User: What surface does this antibody Fv cover on its target, a release factor glutamine methyltransferase N-terminal domain-containing protein from a Verrucomicrobiota bacterium?

Target: MTMTVLEVLQATTAYFNKRNIENPRLNAEHLLAHVLDQRRIELYLEFERKLSETELAPLRDLVKRRGGSAAGNGRTRRVLEI

Starting design: VH: DVQLQESGPSLVKPSQTLSLTCSVTGDSIRIRFWSWIRKFPGNRLEYMGYVNSRGIADYNPSLKSRISITRDTSKNQYYLDLNSVTTEDTATYYCANRRGFYWGQGTLVTVSA VL: DIVLTQSPATLSVTPGNSVSLSCRASQSVGLSLHWYQQKSHESPRLLIKATGALASGIPSRFSGSGSGTDFTLSINSVETEDFGMYFCQQSYEDPITFGGGTKLEIK

Predicted complex (target, then binder):
Amino acid sequence: MTMTVLEVLQATTAYFNKRNIENPRLNAEHLLAHVLDQRRIELYLEFERKLSETELAPLRDLVKRRGGSAAGNGRTRRVLEI
Amino acid sequence: DVQLQESGPSLVKPSQTLSLTCSVTGDSIRIRFWSWIRKFPGNRLEYMGYVNSRGIADYNPSLKSRISITRDTSKNQYYLDLNSVTTEDTATYYCANRRGFYWGQGTLVTVSA
Amino acid sequence: DIVLTQSPATLSVTPGNSVSLSCRASQSVGLSLHWYQQKSHESPRLLIKATGALASGIPSRFSGSGSGTDFTLSINSVETEDFGMYFCQQSYEDPITFGGGTKLEIK
Repeated sequence: MTMTVLEVLQATTAYFNKRNIENPRLNAEHLLAHVLDQRRIELYLEFERKLSETELAPLRDLVKRRGGSAAGNGRTRRVLEI
Repeated sequence: DVQLQESGPSLVKPSQTLSLTCSVTGDSIRIRFWSWIRKFPGNRLEYMGYVNSRGIADYNPSLKSRISITRDTSKNQYYLDLNSVTTEDTATYYCANRRGFYWGQGTLVTVSA
Repeated sequence: DIVLTQSPATLSVTPGNSVSLSCRASQSVGLSLHWYQQKSHESPRLLIKATGALASGIPSRFSGSGSGTDFTLSINSVETEDFGMYFCQQSYEDPITFGGGTKLEIK
């Protein structure tokens, strides 16, 4: 099952919120835009676009690093598997 | 200002490997997605593939075993290798960022005996 | 692969008149449909991102609309610099594909 931009954004936001990242939605948007080489507005324009594994793999690494730095909790590897 | 420039041979013989370089100035290639696109005689465009911010490529399945897209971040360049070319690979080759805002001028590569 | 079919193949227009170019997808691409212009001896230029978002530096006489499988690029009051090829491109799912193009030429 291929995840869409929106699904990934929602999952990343939920993970950041659990890790007490300030402004979890905004942080997820900035990170996802950066990783996908897109502007934030482009995420919103294309919420239903399917993300490839080539796009998702770098995102998982950065999500874990961002969430790990704030909370210190090591349970990050499952965020993007939904 | 981001600028892209293709370089490489303009003539390649059948069965050889077509190798092109895209030189990028005005931005680091490390954090961007970079593409190769070609335009055949008759104005048909084909998206060949891209390399992501980790240097991992994603290829059009029509080219899968023949194509390689790689990069060298120290030179701020990325590359196309297309193996076992035929005359049907004659085209103008473009490098571009994946978002499609920056394109090189294009280079015509003719595959002829 | 998602096939994009552009029509008409050639469109002749007198400057000052308005035109619409069609792009149809073989399956839904959501809003992930983009438009490029290519003039003779030039590289493609992005006009419209994601169905209707005008790219920076593109004149407001260009607009895009549609969703799913049917998309339109509109040029209000065509100018002489607008003649050339127009391509649609989808990025909804890999492989990224282009339409066959519409040639806009002077009538």

Model: It covers a stretch of helices and loops from about Val35 to Arg65, where acidic residues such as Asp37, Glu42, Glu46 and Glu55 mix with basic and nonpolar ones. Numbering runs sequentially along each chain, not by an antibody scheme. Every structure and effect here is a prediction, with no measurement behind it.

User: What does light-chain Ala50Gln do?

Model: It brings a large predicted loss. This CDR-L2 alanine rests against the target's Leu45 and Glu46, and with glutamine the complex cannot be modelled reliably. There may be too little room for the longer side chain.

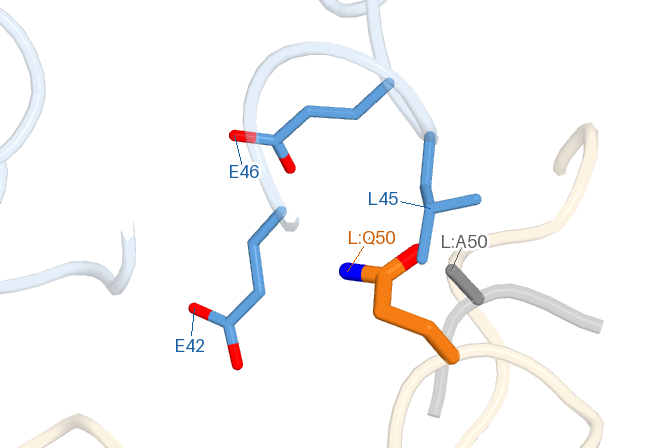
Light-chain Ala50Gln near target Glu42, Leu45 and Glu46, with the old side chain gray, the new one orange and target residues blue. Here and below, any dashes link polar atoms that lie close in one sampled model; the text counts only contacts that most of the models share.

User: And heavy-chain Phe33Leu?

Model: The modelled interaction gets much weaker. In CDR-H1, phenylalanine lies against the target's Val35, Leu36 and Asp37, with a backbone hydrogen bond to Asp37. Leucine only grazes Val35, so it probably lacks the ring's breadth and reach.

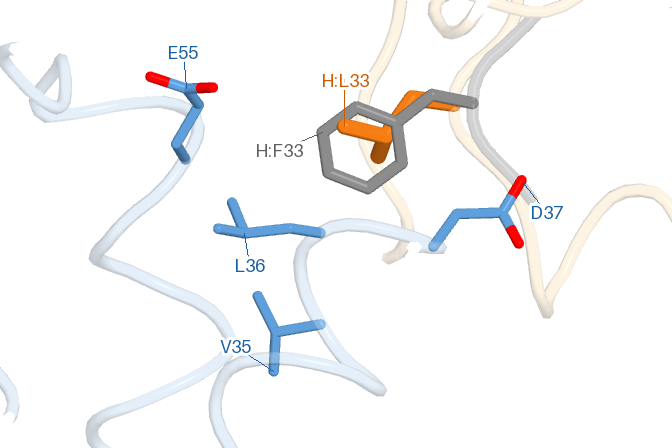
Heavy-chain Phe33Leu with target Val35, Leu36, Asp37 and Glu55.

User: What about the same swap in CDR-H3, heavy-chain Phe101Leu?

Model: Predicted binding is about unchanged. This ring only brushes the target's Glu42, and leucine makes no lasting contact, so little seems to be at stake. The starting design remains the running best.

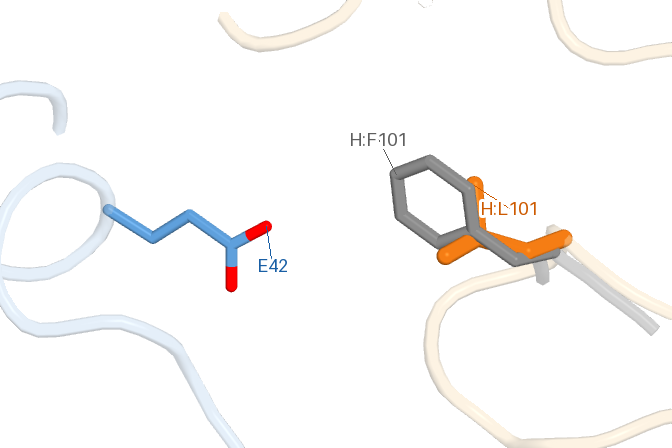
Heavy-chain Phe101Leu beside target Glu42.

User: How does heavy-chain Ser53Thr fare?

Model: It is predicted to improve binding and becomes the running best. The CDR-H2 serine skims the target's Val35, while threonine has no persistent contact, so local contacts don't explain the gain. Light-chain Ser91 does acquire a hydrogen bond to target Glu46, which may reflect a small shift in the pose.

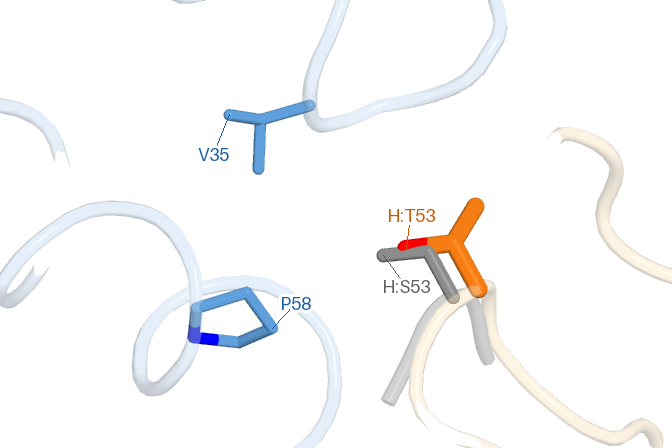
Heavy-chain Ser53Thr with target Val35 and Pro58.

User: On that background, what comes of heavy-chain Arg99Tyr + light-chain Gly30Arg + light-chain Ser91Tyr?

Model: The variant underperforms badly in silico. Heavy-chain Tyr99 touches the target's Leu36 and hydrogen-bonds to Glu55, but gives up arginine's salt bridge with Glu42. Light-chain Arg30 pairs with target Glu48, and light-chain Tyr91 keeps the bond to target Glu46 while adding contact with Arg49. The lost salt bridge is a plausible cost, though the mutations come together.

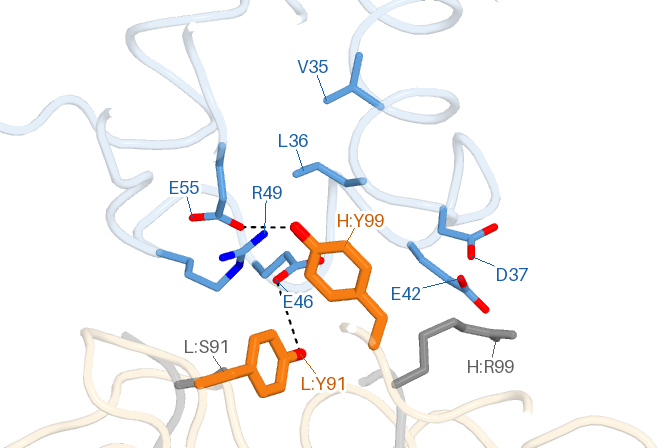
Heavy-chain Arg99Tyr and light-chain Ser91Tyr among target Leu36, Glu42, Glu46, Arg49 and Glu55.

User: What happens with heavy-chain Arg32Gly?

Model: It is predicted to weaken binding. The CDR-H1 arginine lies along the target's Asp37 and forms a salt bridge with it, whereas glycine hardly reaches it. That carboxylate appears to benefit from a long, positive partner.

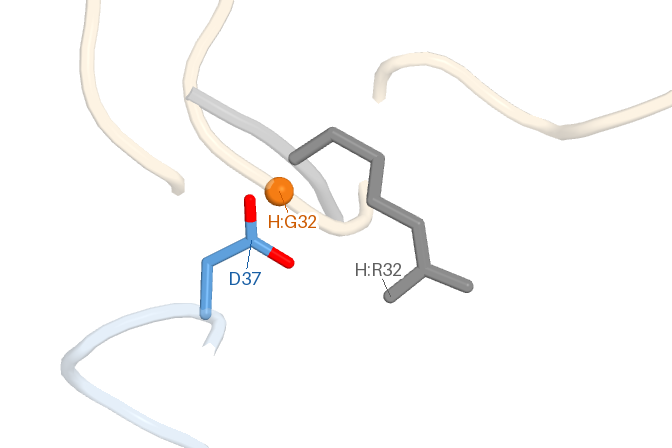
Heavy-chain Arg32Gly beside target Asp37.

User: And next door, heavy-chain Ile31Val?

Model: There is no appreciable predicted change. Both side chains make only glancing contact with the target's Asp37, so one methyl group probably matters little.

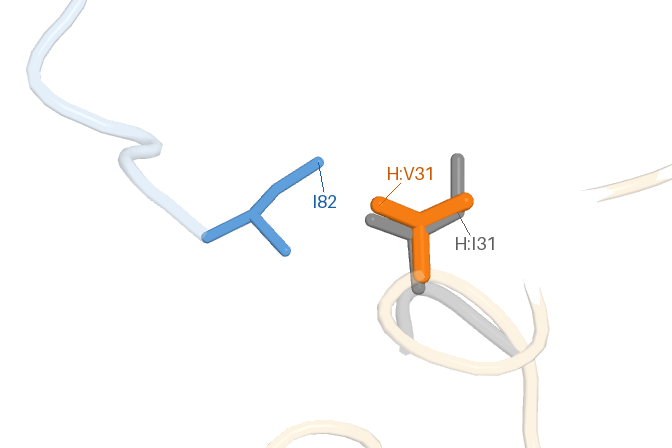
Heavy-chain Ile31Val with target Ile82.

User: What does light-chain Gly30Arg do alone?

Model: It performs about level with the running best in silico and is not kept. Glycine in CDR-L1 scarcely meets the target's Glu48, while arginine lies against it and forms a salt bridge. Meanwhile, heavy-chain Phe33 trades target Leu36 and Asp37 for Pro58. An exposed ion pair may earn little in competition with water. The result also points suspicion at the other two mutations in the earlier triple.

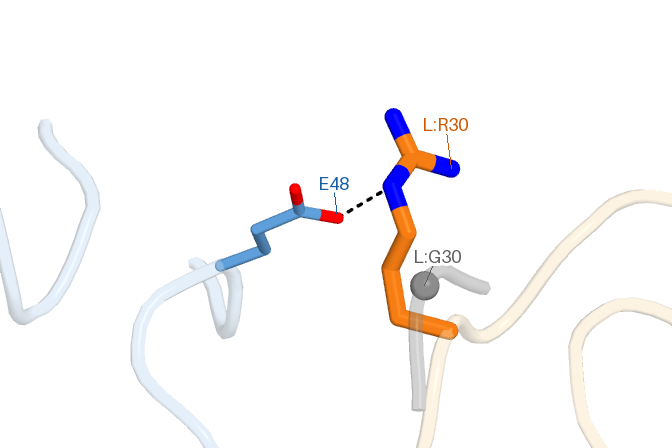
Light-chain Gly30Arg beside target Glu48.

User: How about heavy-chain Phe33Arg + heavy-chain Arg54Met + light-chain Ser32Asn?

Model: Together they are predicted to impair binding severely. The original residues supply ring packing on the target's Leu36, Asp37 and Glu55, a salt bridge with Asp61 and a hydrogen bond to Glu46, respectively. The variant has no trustworthy docked arrangement, so its contacts cannot be read, although losing the ring fits the Phe33Leu result.

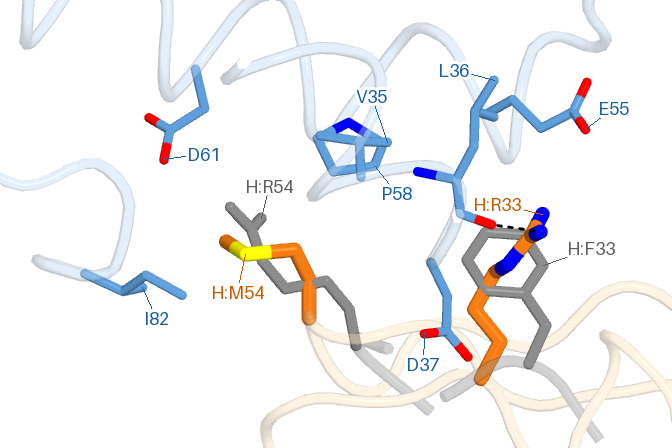
Heavy-chain Phe33Arg and Arg54Met with target Leu36, Asp37, Glu55, Pro58 and Asp61.

User: And heavy-chain Arg54Thr + light-chain Tyr92Gln + light-chain Glu93His?

Model: The modelled interaction gets weaker. In CDR-L3, Tyr92 spreads over the target's Glu48, Arg49 and Lys50, with a backbone-to-backbone hydrogen bond to Lys50. Glutamine offers just a bond to the Glu48 backbone. Light-chain His93 drops the salt bridge with target Lys50, and heavy-chain Thr54 keeps target Pro58 but loses Asp61. The loosened hold on the target loop may be responsible, but no mutation is isolated.

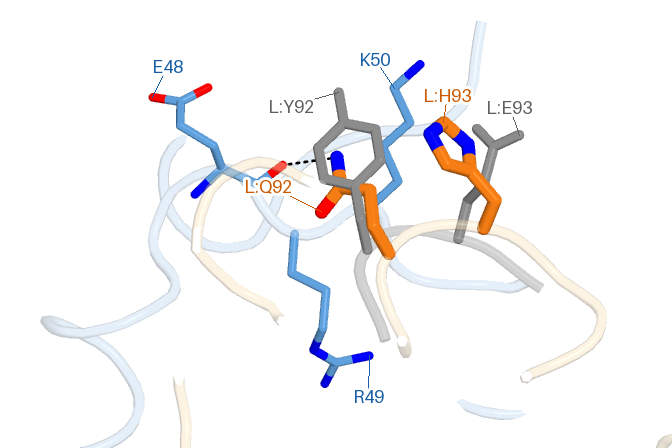
Light-chain Tyr92Gln and Glu93His facing target Glu48, Arg49 and Lys50.

User: What about reversing a charge with heavy-chain Arg54Asp?

Model: That gives a predicted gain and a new running best, which also retains heavy-chain Thr53. The CDR-H2 arginine pairs with the target's Asp61 but sits close to the like-charged Arg65. Aspartate sheds both interactions and still touches Pro58, so relief from repulsion may outweigh the lost bridge. Heavy-chain Phe33 again moves from target Leu36 and Asp37 to Pro58, a shift that brings no gain with light-chain Gly30Arg.

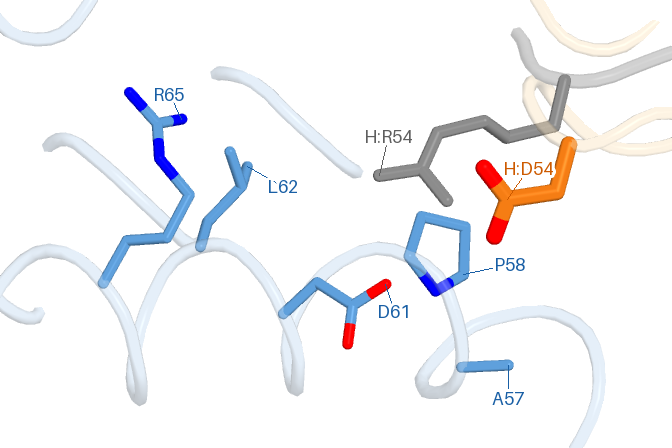
Heavy-chain Arg54Asp with target Ala57, Pro58, Asp61, Leu62 and Arg65.

User: From there, how does light-chain His34Tyr + Tyr92Phe + Glu93Gln do?

Model: It outperforms the running best in silico, and all three mutations carry forward. In CDR-L1, His34 only just reaches the target's Glu46, whereas tyrosine lies against it and forms a hydrogen bond. Light-chain Phe92 preserves the old ring's contacts, suggesting that the hydroxyl is dispensable. Light-chain Gln93 still touches target Lys50, with a hydrogen bond replacing the salt bridge. The added bond to Glu46 is an attractive explanation, but the credit belongs to the set.

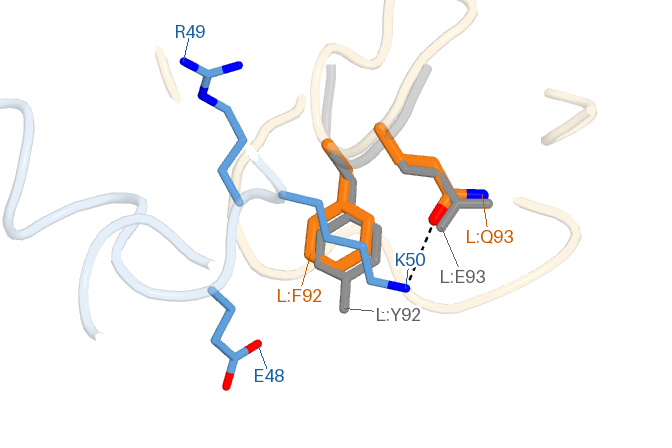
Light-chain Tyr92Phe and Glu93Gln facing target Glu48, Arg49 and Lys50.

User: What is the effect of heavy-chain Asp58Met + heavy-chain Phe101Asp + light-chain Leu31Phe?

Model: The predicted loss is large. Heavy-chain Met58 rests on the target's Thr54 as aspartate does, heavy-chain Asp101 loses a faint contact with target Asp37, and light-chain residue 31 still just brushes target Leu45. Elsewhere, heavy-chain Phe33 leaves target Pro58, and light-chain Gln93 loses its bond to target Lys50. These modest changes don't readily account for so steep a drop.

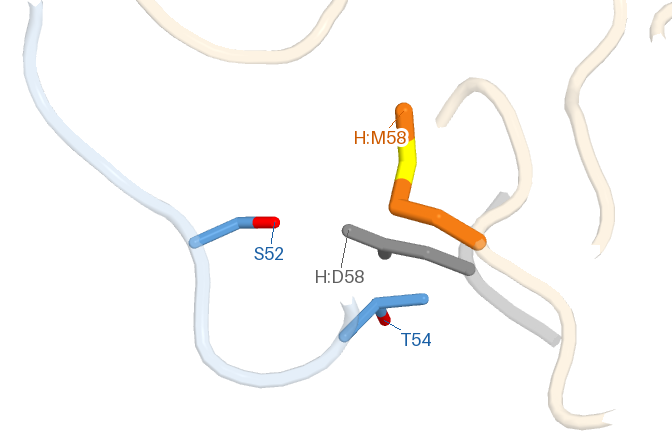
Heavy-chain Asp58Met with target Ser52 and Thr54.

User: And heavy-chain Phe33Ile?

Model: This variant underperforms in silico. In the running best, the ring sits on the target's Glu55 and Pro58, while isoleucine touches Leu36 instead. Heavy-chain Arg99 also lets go of target Asp37, though it gains a salt bridge with Glu46. As with leucine, being hydrophobic seems insufficient without the broad, flat ring.

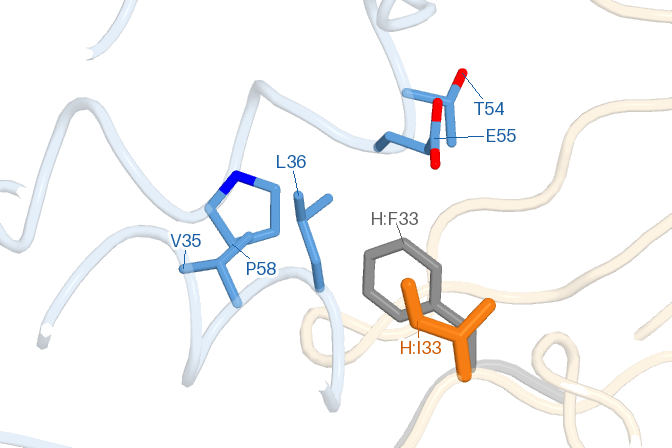
Heavy-chain Phe33Ile with target Val35, Leu36, Glu55 and Pro58.

User: What does heavy-chain Thr53Val do?

Model: The modelled interaction stays about the same, so threonine remains. Valine turns a slight touch on the target's Pro58 into real packing, without evident benefit. Both side chains branch at the beta carbon, so shape may count for more here than the hydroxyl.

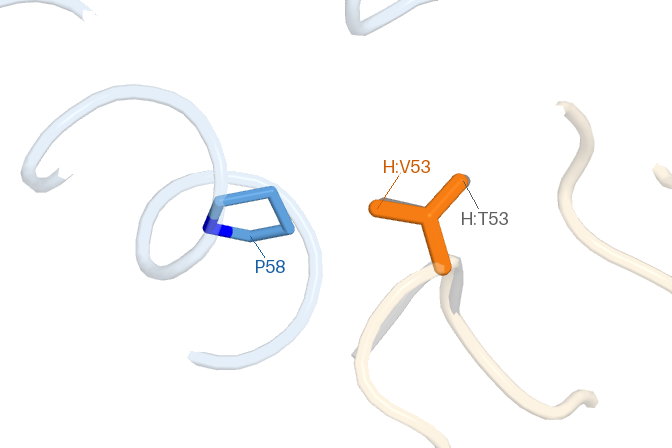
Heavy-chain Thr53Val beside target Pro58.

User: How does heavy-chain Phe33Gln + light-chain Ser91Ile + light-chain Phe92Leu compare?

Model: It is predicted to weaken binding sharply. Heavy-chain Gln33 leaves the target's Glu55 and Pro58 and only skims Val35 and Leu36. Light-chain Ile91 touches target Arg49 but lacks the backbone hydrogen bond to it. Light-chain Leu92 keeps target Glu48 and the backbone bond to Lys50, yet no longer covers Arg49 and Lys50. Removing both rings probably costs much packing, though the shares cannot be separated.

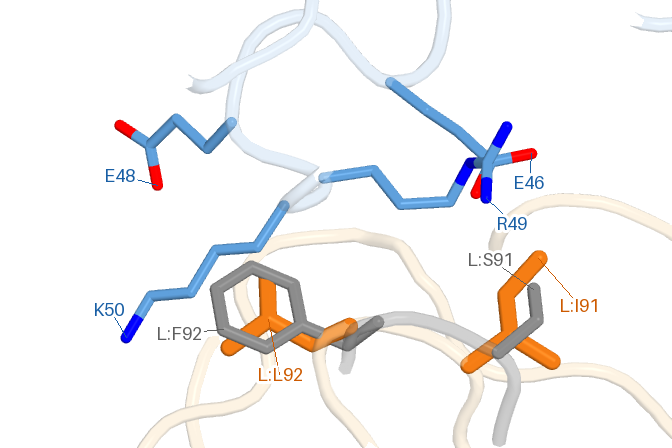
Light-chain Phe92Leu and Ser91Ile with target Glu46, Glu48, Arg49 and Lys50.

User: What about heavy-chain Phe33Ser + Asp54Leu + Asn97Gln?

Model: The combination is predicted to impair binding. Ser33 has no stable contact in place of the ring's. Leu54 adds the target's Ala57 to Pro58, and Gln97 reaches far enough to hydrogen-bond to target Asp37. These additions apparently fail to offset the missing ring and the hydrogen bonds that target Ser52 loses to both chains.

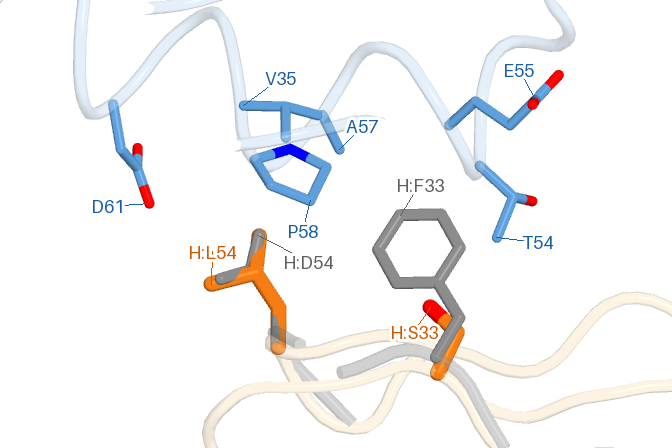
Heavy-chain Asp54Leu and Phe33Ser with target Val35, Glu55, Ala57, Pro58 and Asp61.

User: And heavy-chain Asn97Asp?

Model: It yields neither a predicted gain nor a loss, and is not kept. The CDR-H3 asparagine is barely in reach of the target's Asp37. Aspartate puts a like charge nearby, perhaps tolerated because the contact is marginal.

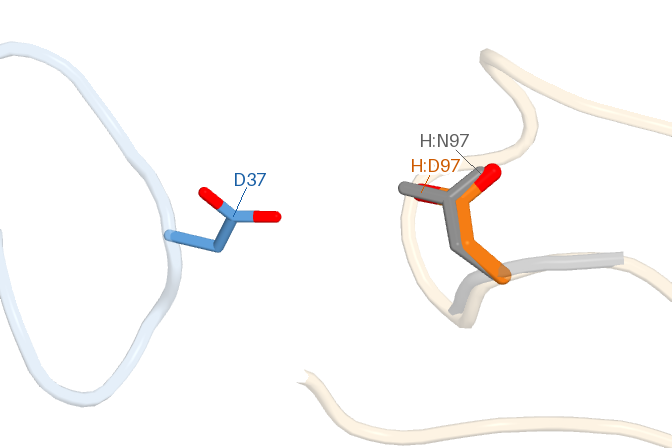
Heavy-chain Asn97Asp beside target Asp37.

User: Which design is best overall?

Model: The one with heavy-chain Ser53Thr + Arg54Asp and light-chain His34Tyr + Tyr92Phe + Glu93Gln. It shows a large predicted gain over the start, and its interface is modelled with confidence.

Final design: VH: DVQLQESGPSLVKPSQTLSLTCSVTGDSIRIRFWSWIRKFPGNRLEYMGYVNTDGIADYNPSLKSRISITRDTSKNQYYLDLNSVTTEDTATYYCANRRGFYWGQGTLVTVSA VL: DIVLTQSPATLSVTPGNSVSLSCRASQSVGLSLYWYQQKSHESPRLLIKATGALASGIPSRFSGSGSGTDFTLSINSVETEDFGMYFCQQSFQDPITFGGGTKLEIK

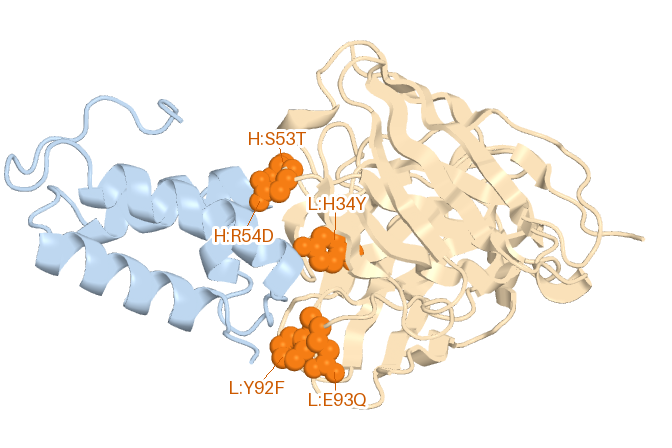
The whole final complex, with the target pale blue, the binder pale orange and side chains that differ from the start as orange spheres.

User: So what does this target want from a binder?

Model: The predictions favor rings on its helix and loop surfaces, with positive or hydrogen-bonding partners for its carboxylates. In the heavy chain, that means Phe33 against target Glu55 and Pro58, and Arg32 paired with target Asp37. Heavy-chain Arg99 and Arg98 pair with target Glu42 and Glu55, though neither is varied alone. Heavy-chain position 53 suits threonine or valine, and position 54 prefers aspartate to arginine near target Arg65.

In the light chain, the predictions favor a small alanine at position 50 against target Leu45 and Glu46. With evidence only from combined mutations, they also favor an aromatic residue at 92 across target Glu48 to Lys50, Tyr34 bonding to target Glu46, and Gln93 meeting target Lys50.

They argue against replacing either ring with a nonaromatic side chain, removing heavy-chain Arg32, or crowding light-chain position 50. Extra contacts at the edge, even a salt bridge, need not improve predicted binding.